A nanobody against the flagellar protein FliT

We start with a nanobody that sits against a helical face of FliT, a flagellar protein from Gammaproteobacteria, using all three CDR loops and a little framework. Every structure and outcome here comes from a model's prediction, and none from an experiment.

Our target is: MTFTADGWAQRIKLLRLMSVEMLELAQAGGWDQVTEWEAKRRRLLEELFQQTPPAELAPALEEAARAALASDARLLELACEERDRLGDYLKSFGQGRRVRHAYQTF

Our starting design is: QVQLVESGGGLVQAGGSLRLSCAASGSISSSLALGWYRQAPGKQRELVAAIFLERYLDYADSVKGRFTLSRDNAKNTVYLQMNSLKPEDTAVYYCNVYRGTPYWGQGTQVTVSS

A model of the two together, with the target as the first chain:
Amino acid sequence: MTFTADGWAQRIKLLRLMSVEMLELAQAGGWDQVTEWEAKRRRLLEELFQQTPPAELAPALEEAARAALASDARLLELACEERDRLGDYLKSFGQGRRVRHAYQTF
Amino acid sequence: QVQLVESGGGLVQAGGSLRLSCAASGSISSSLALGWYRQAPGKQRELVAAIFLERYLDYADSVKGRFTLSRDNAKNTVYLQMNSLKPEDTAVYYCNVYRGTPYWGQGTQVTVSS
Repeated sequence: MTFTADGWAQRIKLLRLMSVEMLELAQAGGWDQVTEWEAKRRRLLEELFQQTPPAELAPALEEAARAALASDARLLELACEERDRLGDYLKSFGQGRRVRHAYQTF
Repeated sequence: QVQLVESGGGLVQAGGSLRLSCAASGSISSSLALGWYRQAPGKQRELVAAIFLERYLDYADSVKGRFTLSRDNAKNTVYLQMNSLKPEDTAVYYCNVYRGTPYWGQGTQVTVSS
């Protein structure tokens, strides 16, 4: 499919805004929604990179792609922080239960 | 497939108002983009007003404060209220809905006379 110039501009803007939306959702703990938006953004990226953009819009596409990569890096940091928080909680909960159970078994 | 039919265009004197309507043949809920573009003779089609991801509102600088985008999801209709119209606003106005793929109306002519 060949896009018009305004069709390219619209998709580039959507790419940028999807990356912003995903980060806001992650910061609010909405990880299921992040996953849904990631799938939508992935489809848009596939469409955009199957074709050569108009020369006047190539820099904007490059910047939007870089912004998406930076957003993904930040999303990974937030996900790791959440995983570490849950892991610490589960360790103290699991260790406390395991210790209590061992004493009761003795 | 979504079909879009614009209405509300016409001839108006400078300083006047018009309200454009765009009736969609299907749901406009959860659209990635909804809005209006315009094309003046000899110019490229440009964004006038759009809402992206149901929350990010964008207006062209030349229309800020004069035009208001709105929608009615129950009626599958997008509106553009145009106030304080200027001759520079003369163009064909196109409705746009991005749902999986972008859909465009056939356009409605707005002519603003001095």

Numbering runs sequentially along each chain, not by an antibody scheme. The binder's L32, F52, L53 and Y56 cover a hydrophobic patch formed by the target's L14, L17, M18 and W37. Around it, the binder's R45, R55 and D58 form salt bridges, while N96, Y98 and P102 in CDR3 meet the stretch around the target's Q10 and R11. We compare each variant with the best design so far, which we call the template.

The F52E variant is predicted to bind far less avidly than the template. In CDR2, F52 lies against the target's K13, L14 and L17, and with glutamate there the model finds no reliable pose. Presumably a charge beside two leucines costs more than the nearby lysine can repay.

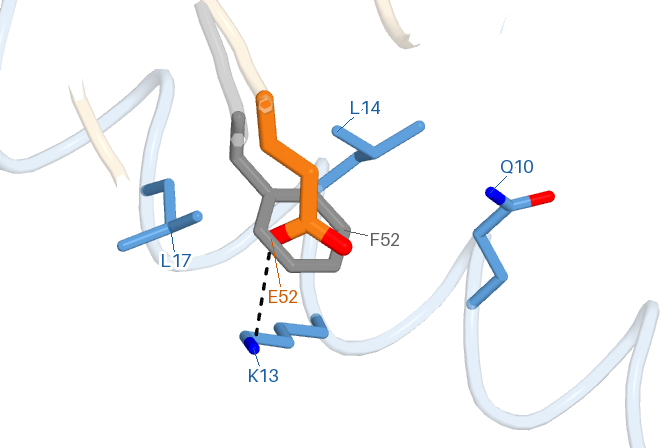
F52E beside the target's Q10, K13, L14 and L17, with the old side chain in gray, the new one in orange and target residues in blue. Here and below, any dashes link polar atoms that lie close in one sampled model; a bond that most other predictions lack is treated as absent in the text.

In the R55E variant, the predicted interaction is greatly weakened. R55, also in CDR2, forms salt bridges with the target's E21 and E24. Glutamate would turn that attraction into repulsion, which may be why no clear binding mode emerges.

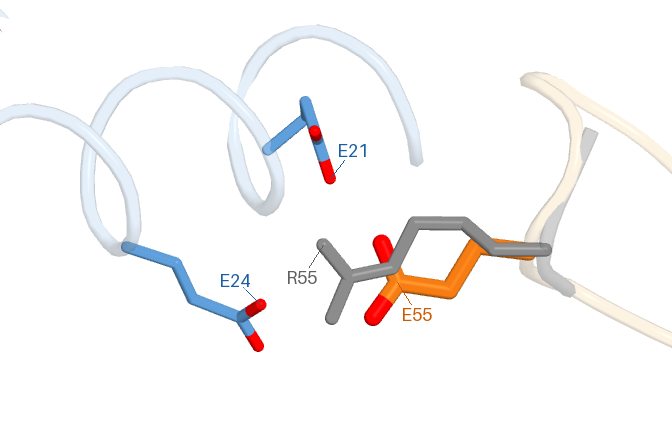
R55E laid onto the template's pose, with the target's E21 and E24.

The computed effect of Y56F on binding is strongly detrimental. This CDR2 tyrosine touches the target's L17 and hydrogen-bonds to its E21. The edit removes only the hydroxyl, yet the pose becomes uncertain, suggesting that the hydrogen bond matters.

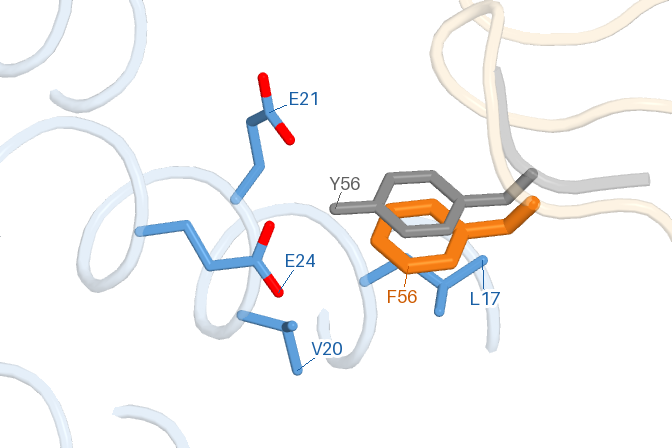
Y56F with the target's L17, V20, E21 and E24.

The R55H variant is predicted to form a much looser complex than the template, with no dependable pose. Histidine is shorter than arginine and mostly uncharged at neutral pH, so it probably cannot bridge the target's E21 and E24. Avoiding repulsion is apparently not enough.

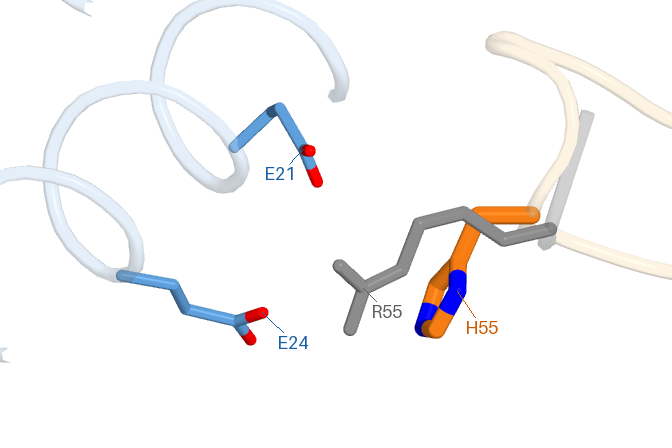
R55H superposed on the template's pose, near the target's E21 and E24.

Under E54Q, modelled binding is far worse. E54, in CDR2, has no lasting contact with the target, and glutamine is nearly the same size, yet the model cannot settle on a placement. The contacts do not explain this one.

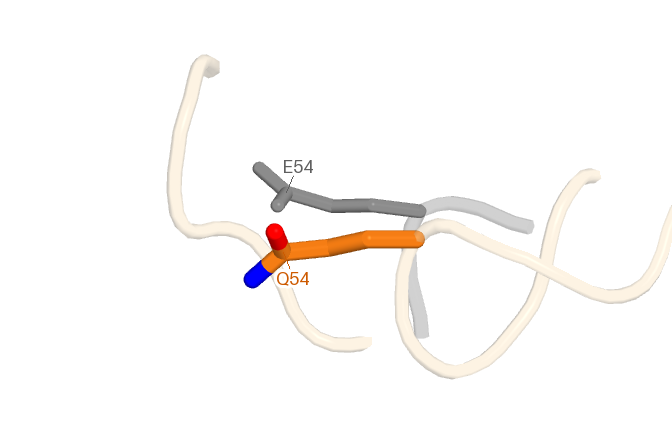
E54Q laid onto the template's pose, with no target residue close enough to draw.

The predicted consequence of G100K is weaker binding. G100, in CDR3, only grazes the target's E47. A lysine might in principle pair with that glutamate, but the variant gives no trustworthy pose, and the reason is unclear.

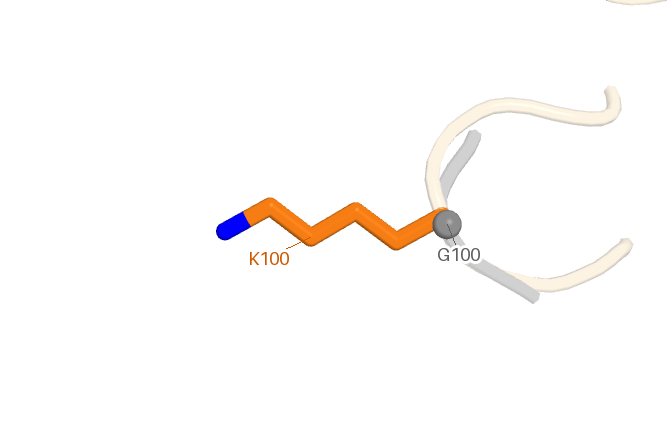
G100K, with no target residue near enough to show.

The D58P variant is expected to bind much less avidly than the template. D58, in CDR2, rests against the target's K13 and forms a salt bridge with it. Proline removes the charge and constrains the backbone, and either could account for the unresolved pose.

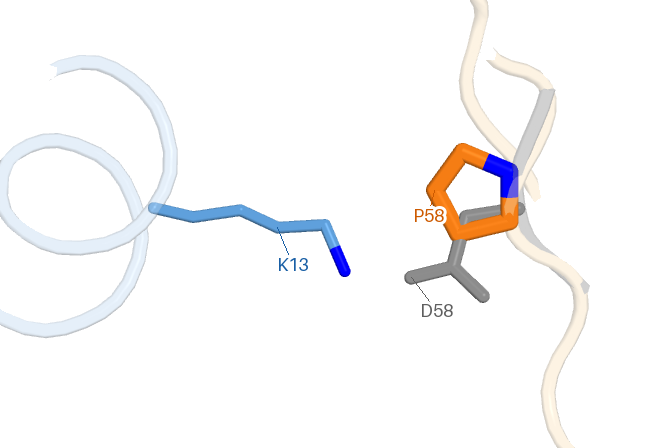
D58P placed on the template's pose, with the target's K13.

In the A33V variant, the modelled interaction is strengthened. The CDR1 alanine just brushes the target's Q10, whereas valine presses against both Q10 and L14. The binder's framework residue Y37 also gains a hydrogen bond to Q10. Two extra methyl groups seem to fill spare room beside the hydrophobic patch. We carry A33V forward in the new template.

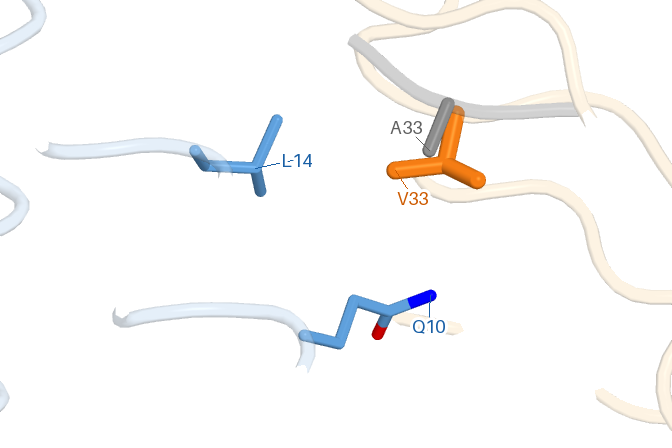
A33V with the target's Q10 and L14.

The predicted effect of D58L is strongly detrimental. The salt bridge to the target's K13 is again impossible, and the binder has no well-defined position. Leucine lacks proline's backbone constraint, so the missing charge is the simplest explanation for both results.

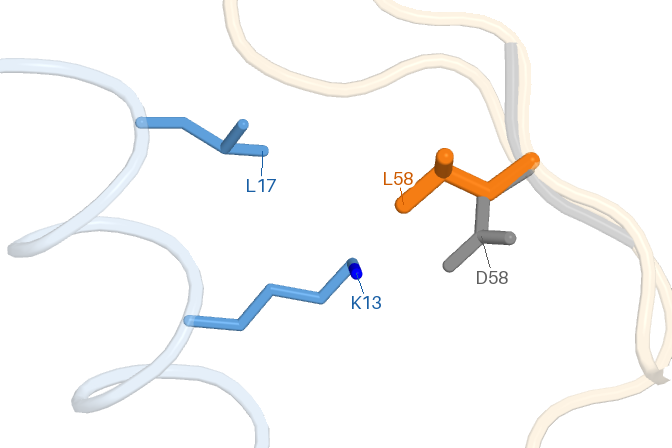
D58L laid onto the template's pose, with the target's K13 and L17.

With R55H, now on the template carrying A33V, the computed complex is much less tight. Once more there is no convincing pose. The added valine apparently cannot compensate for losing arginine's bridges to the target's E21 and E24.

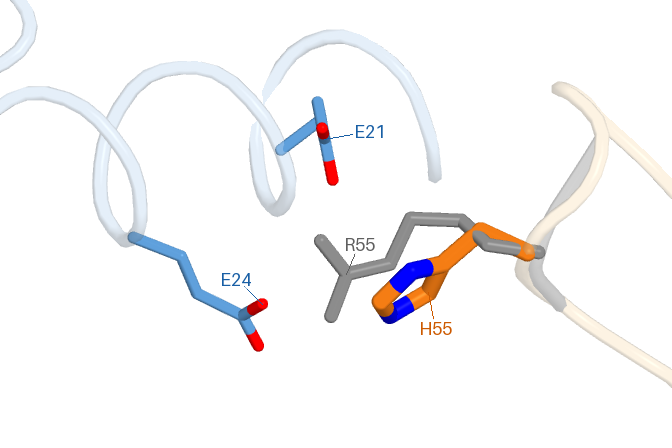
R55H overlaid on the current template's pose, with the target's E21 and E24.

Under P102L, predicted binding is far worse. P102, in CDR3, leans on the target's R11, and with leucine the docking becomes unreliable. Proline may help hold the loop's shape, or leucine may be too bulky here, but we cannot tell which.

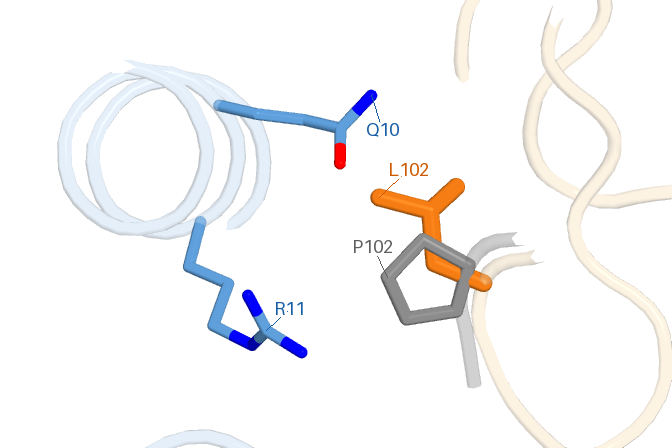
P102L placed on the template's pose, with the target's Q10 and R11.

The expected consequence of F52Y is stronger binding. Tyrosine keeps phenylalanine's contacts with the target's K13, L14 and L17, and the changes appear elsewhere. The binder's Y37, L53 and Y56 gain contacts with the target's D6, L14 and V20, respectively, while V33 loses touch with L14 and P102 with R11. The gain may come from a small resettling of the interface, since no hydrogen bond from the new hydroxyl appears. F52Y joins the template.

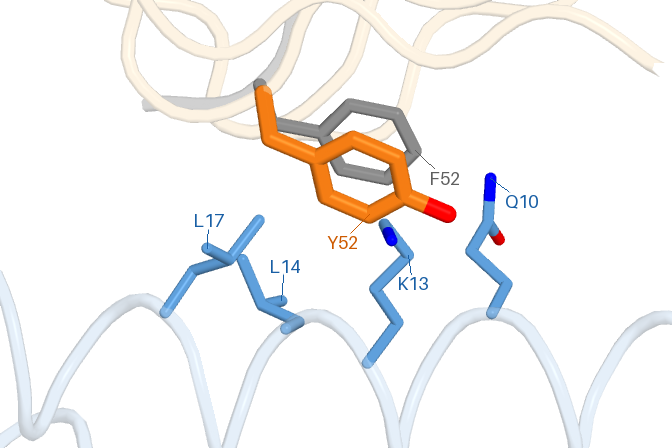
F52Y with the target's Q10, K13, L14 and L17.

The E54Q+G100F variant is predicted to bind more avidly than the template. Like the glutamate before it, Q54 makes no lasting contact. G100 has none in this template either, but F100 lies against the target's K40, R43 and L44, where a ring can cover both the leucine and the hydrocarbon stems of the basic residues. The binder's V33 regains L14, Y52 reaches Q10, and Y56 loses V20. The new ring is a plausible source of the gain, especially as E54Q alone fared badly on the starting design, but no variant isolates G100F. Both edits go forward.

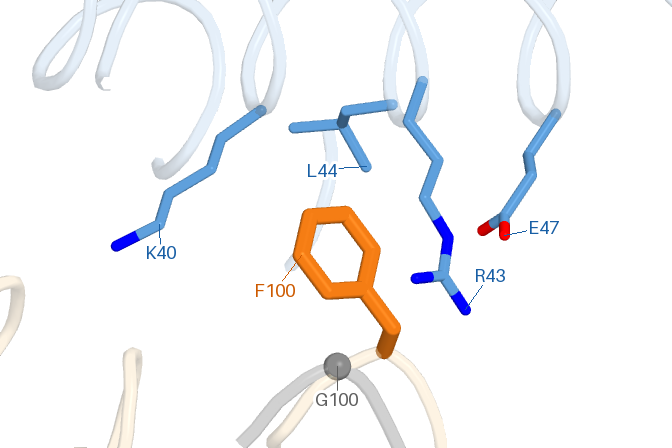
G100F with the target's K40, R43, L44 and E47.

In the T101E variant, the predicted interaction is essentially preserved. Neither threonine nor glutamate at this CDR3 position keeps a contact with the target, which may be why the charge is tolerated. We keep the template, with its threonine.

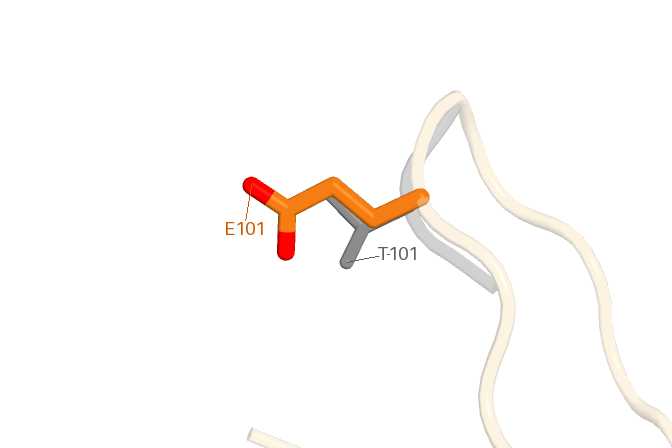
T101E, with no target residue within drawing distance.

The modelled effect of Y52I+D58I is strongly detrimental. In the template, Y52 contacts the target's Q10, K13, L14 and L17, and D58 pairs with K13. The variant docks differently, with I52 against the target's F49 and I58 against its L45 and E46. Losing both ring and charge probably unseats the original pose, though we cannot divide the effect between them.

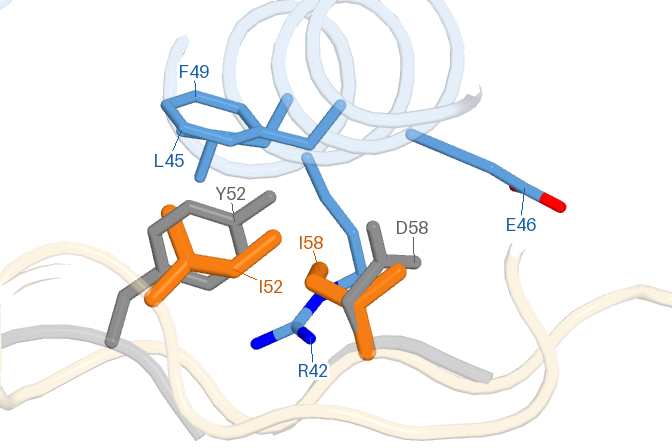
Y52I+D58I, with the old binder laid onto the new pose, near the target's R42, L45, E46 and F49.

The L53P+R55D variant is predicted to bind far less tightly than the template, and its placement is uncertain. L53, in CDR2, touches the target's L14, L17, M18, E21 and W37, and proline would likely cover less of them while bending the loop. Aspartate replaces R55's salt bridges with a negative charge near E21 and E24. Either edit could be enough.

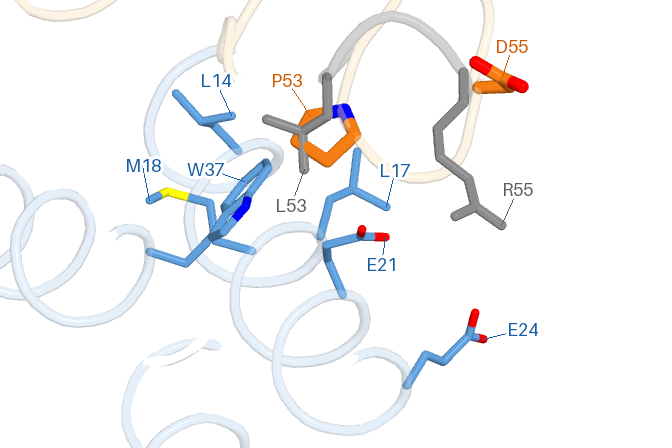
L53P+R55D with the target's L14, L17, M18, E21, E24 and W37.

Our best design overall is therefore A33V+F52Y+E54Q+G100F. It is predicted to bind far better than the starting design, and its interface is modelled with confidence.

Its sequence is: QVQLVESGGGLVQAGGSLRLSCAASGSISSSLVLGWYRQAPGKQRELVAAIYLQRYLDYADSVKGRFTLSRDNAKNTVYLQMNSLKPEDTAVYYCNVYRFTPYWGQGTQVTVSS

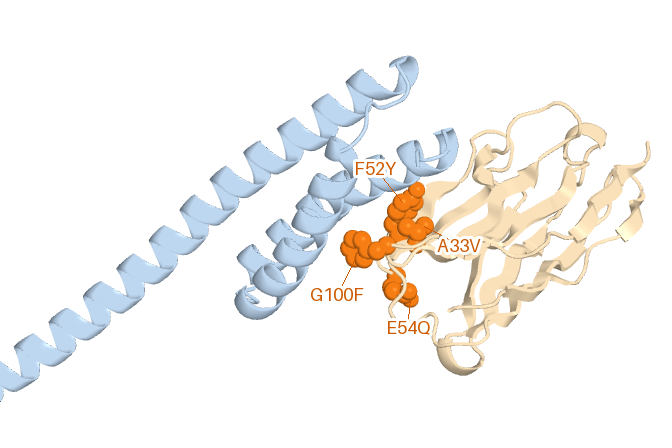
The whole final complex, with the target in pale blue, the binder in pale orange and side chains that differ from the start as orange spheres.

So what does FliT want from a binder? The predictions favor hydrophobic cover over its L14, L17, M18 and W37, supplied by the binder's L32, V33 and L53 and an aromatic ring at 52, preferably tyrosine. Around that core they favor matched polar partners: arginine at 55 for the target's E21 and E24, tyrosine at 56 for E21, and aspartate at 58 for K13. The best design also holds the target's D6 with R45, Q10 with Y37 and N96, and R11 with Y98, though no variant edits those positions. Phenylalanine at 100, tested only alongside Q54, extends the interface to the target's K40, R43 and L44.

The predictions argue against an acid at 52, an acid or histidine at 55, removing the hydroxyl at 56 or the charge at 58, lysine at 100, leucine at 102, and E54Q alone on the starting design. Overall, they favor keeping the salt bridges and hydrogen bonds intact while adding nonpolar contact where a small side chain leaves room.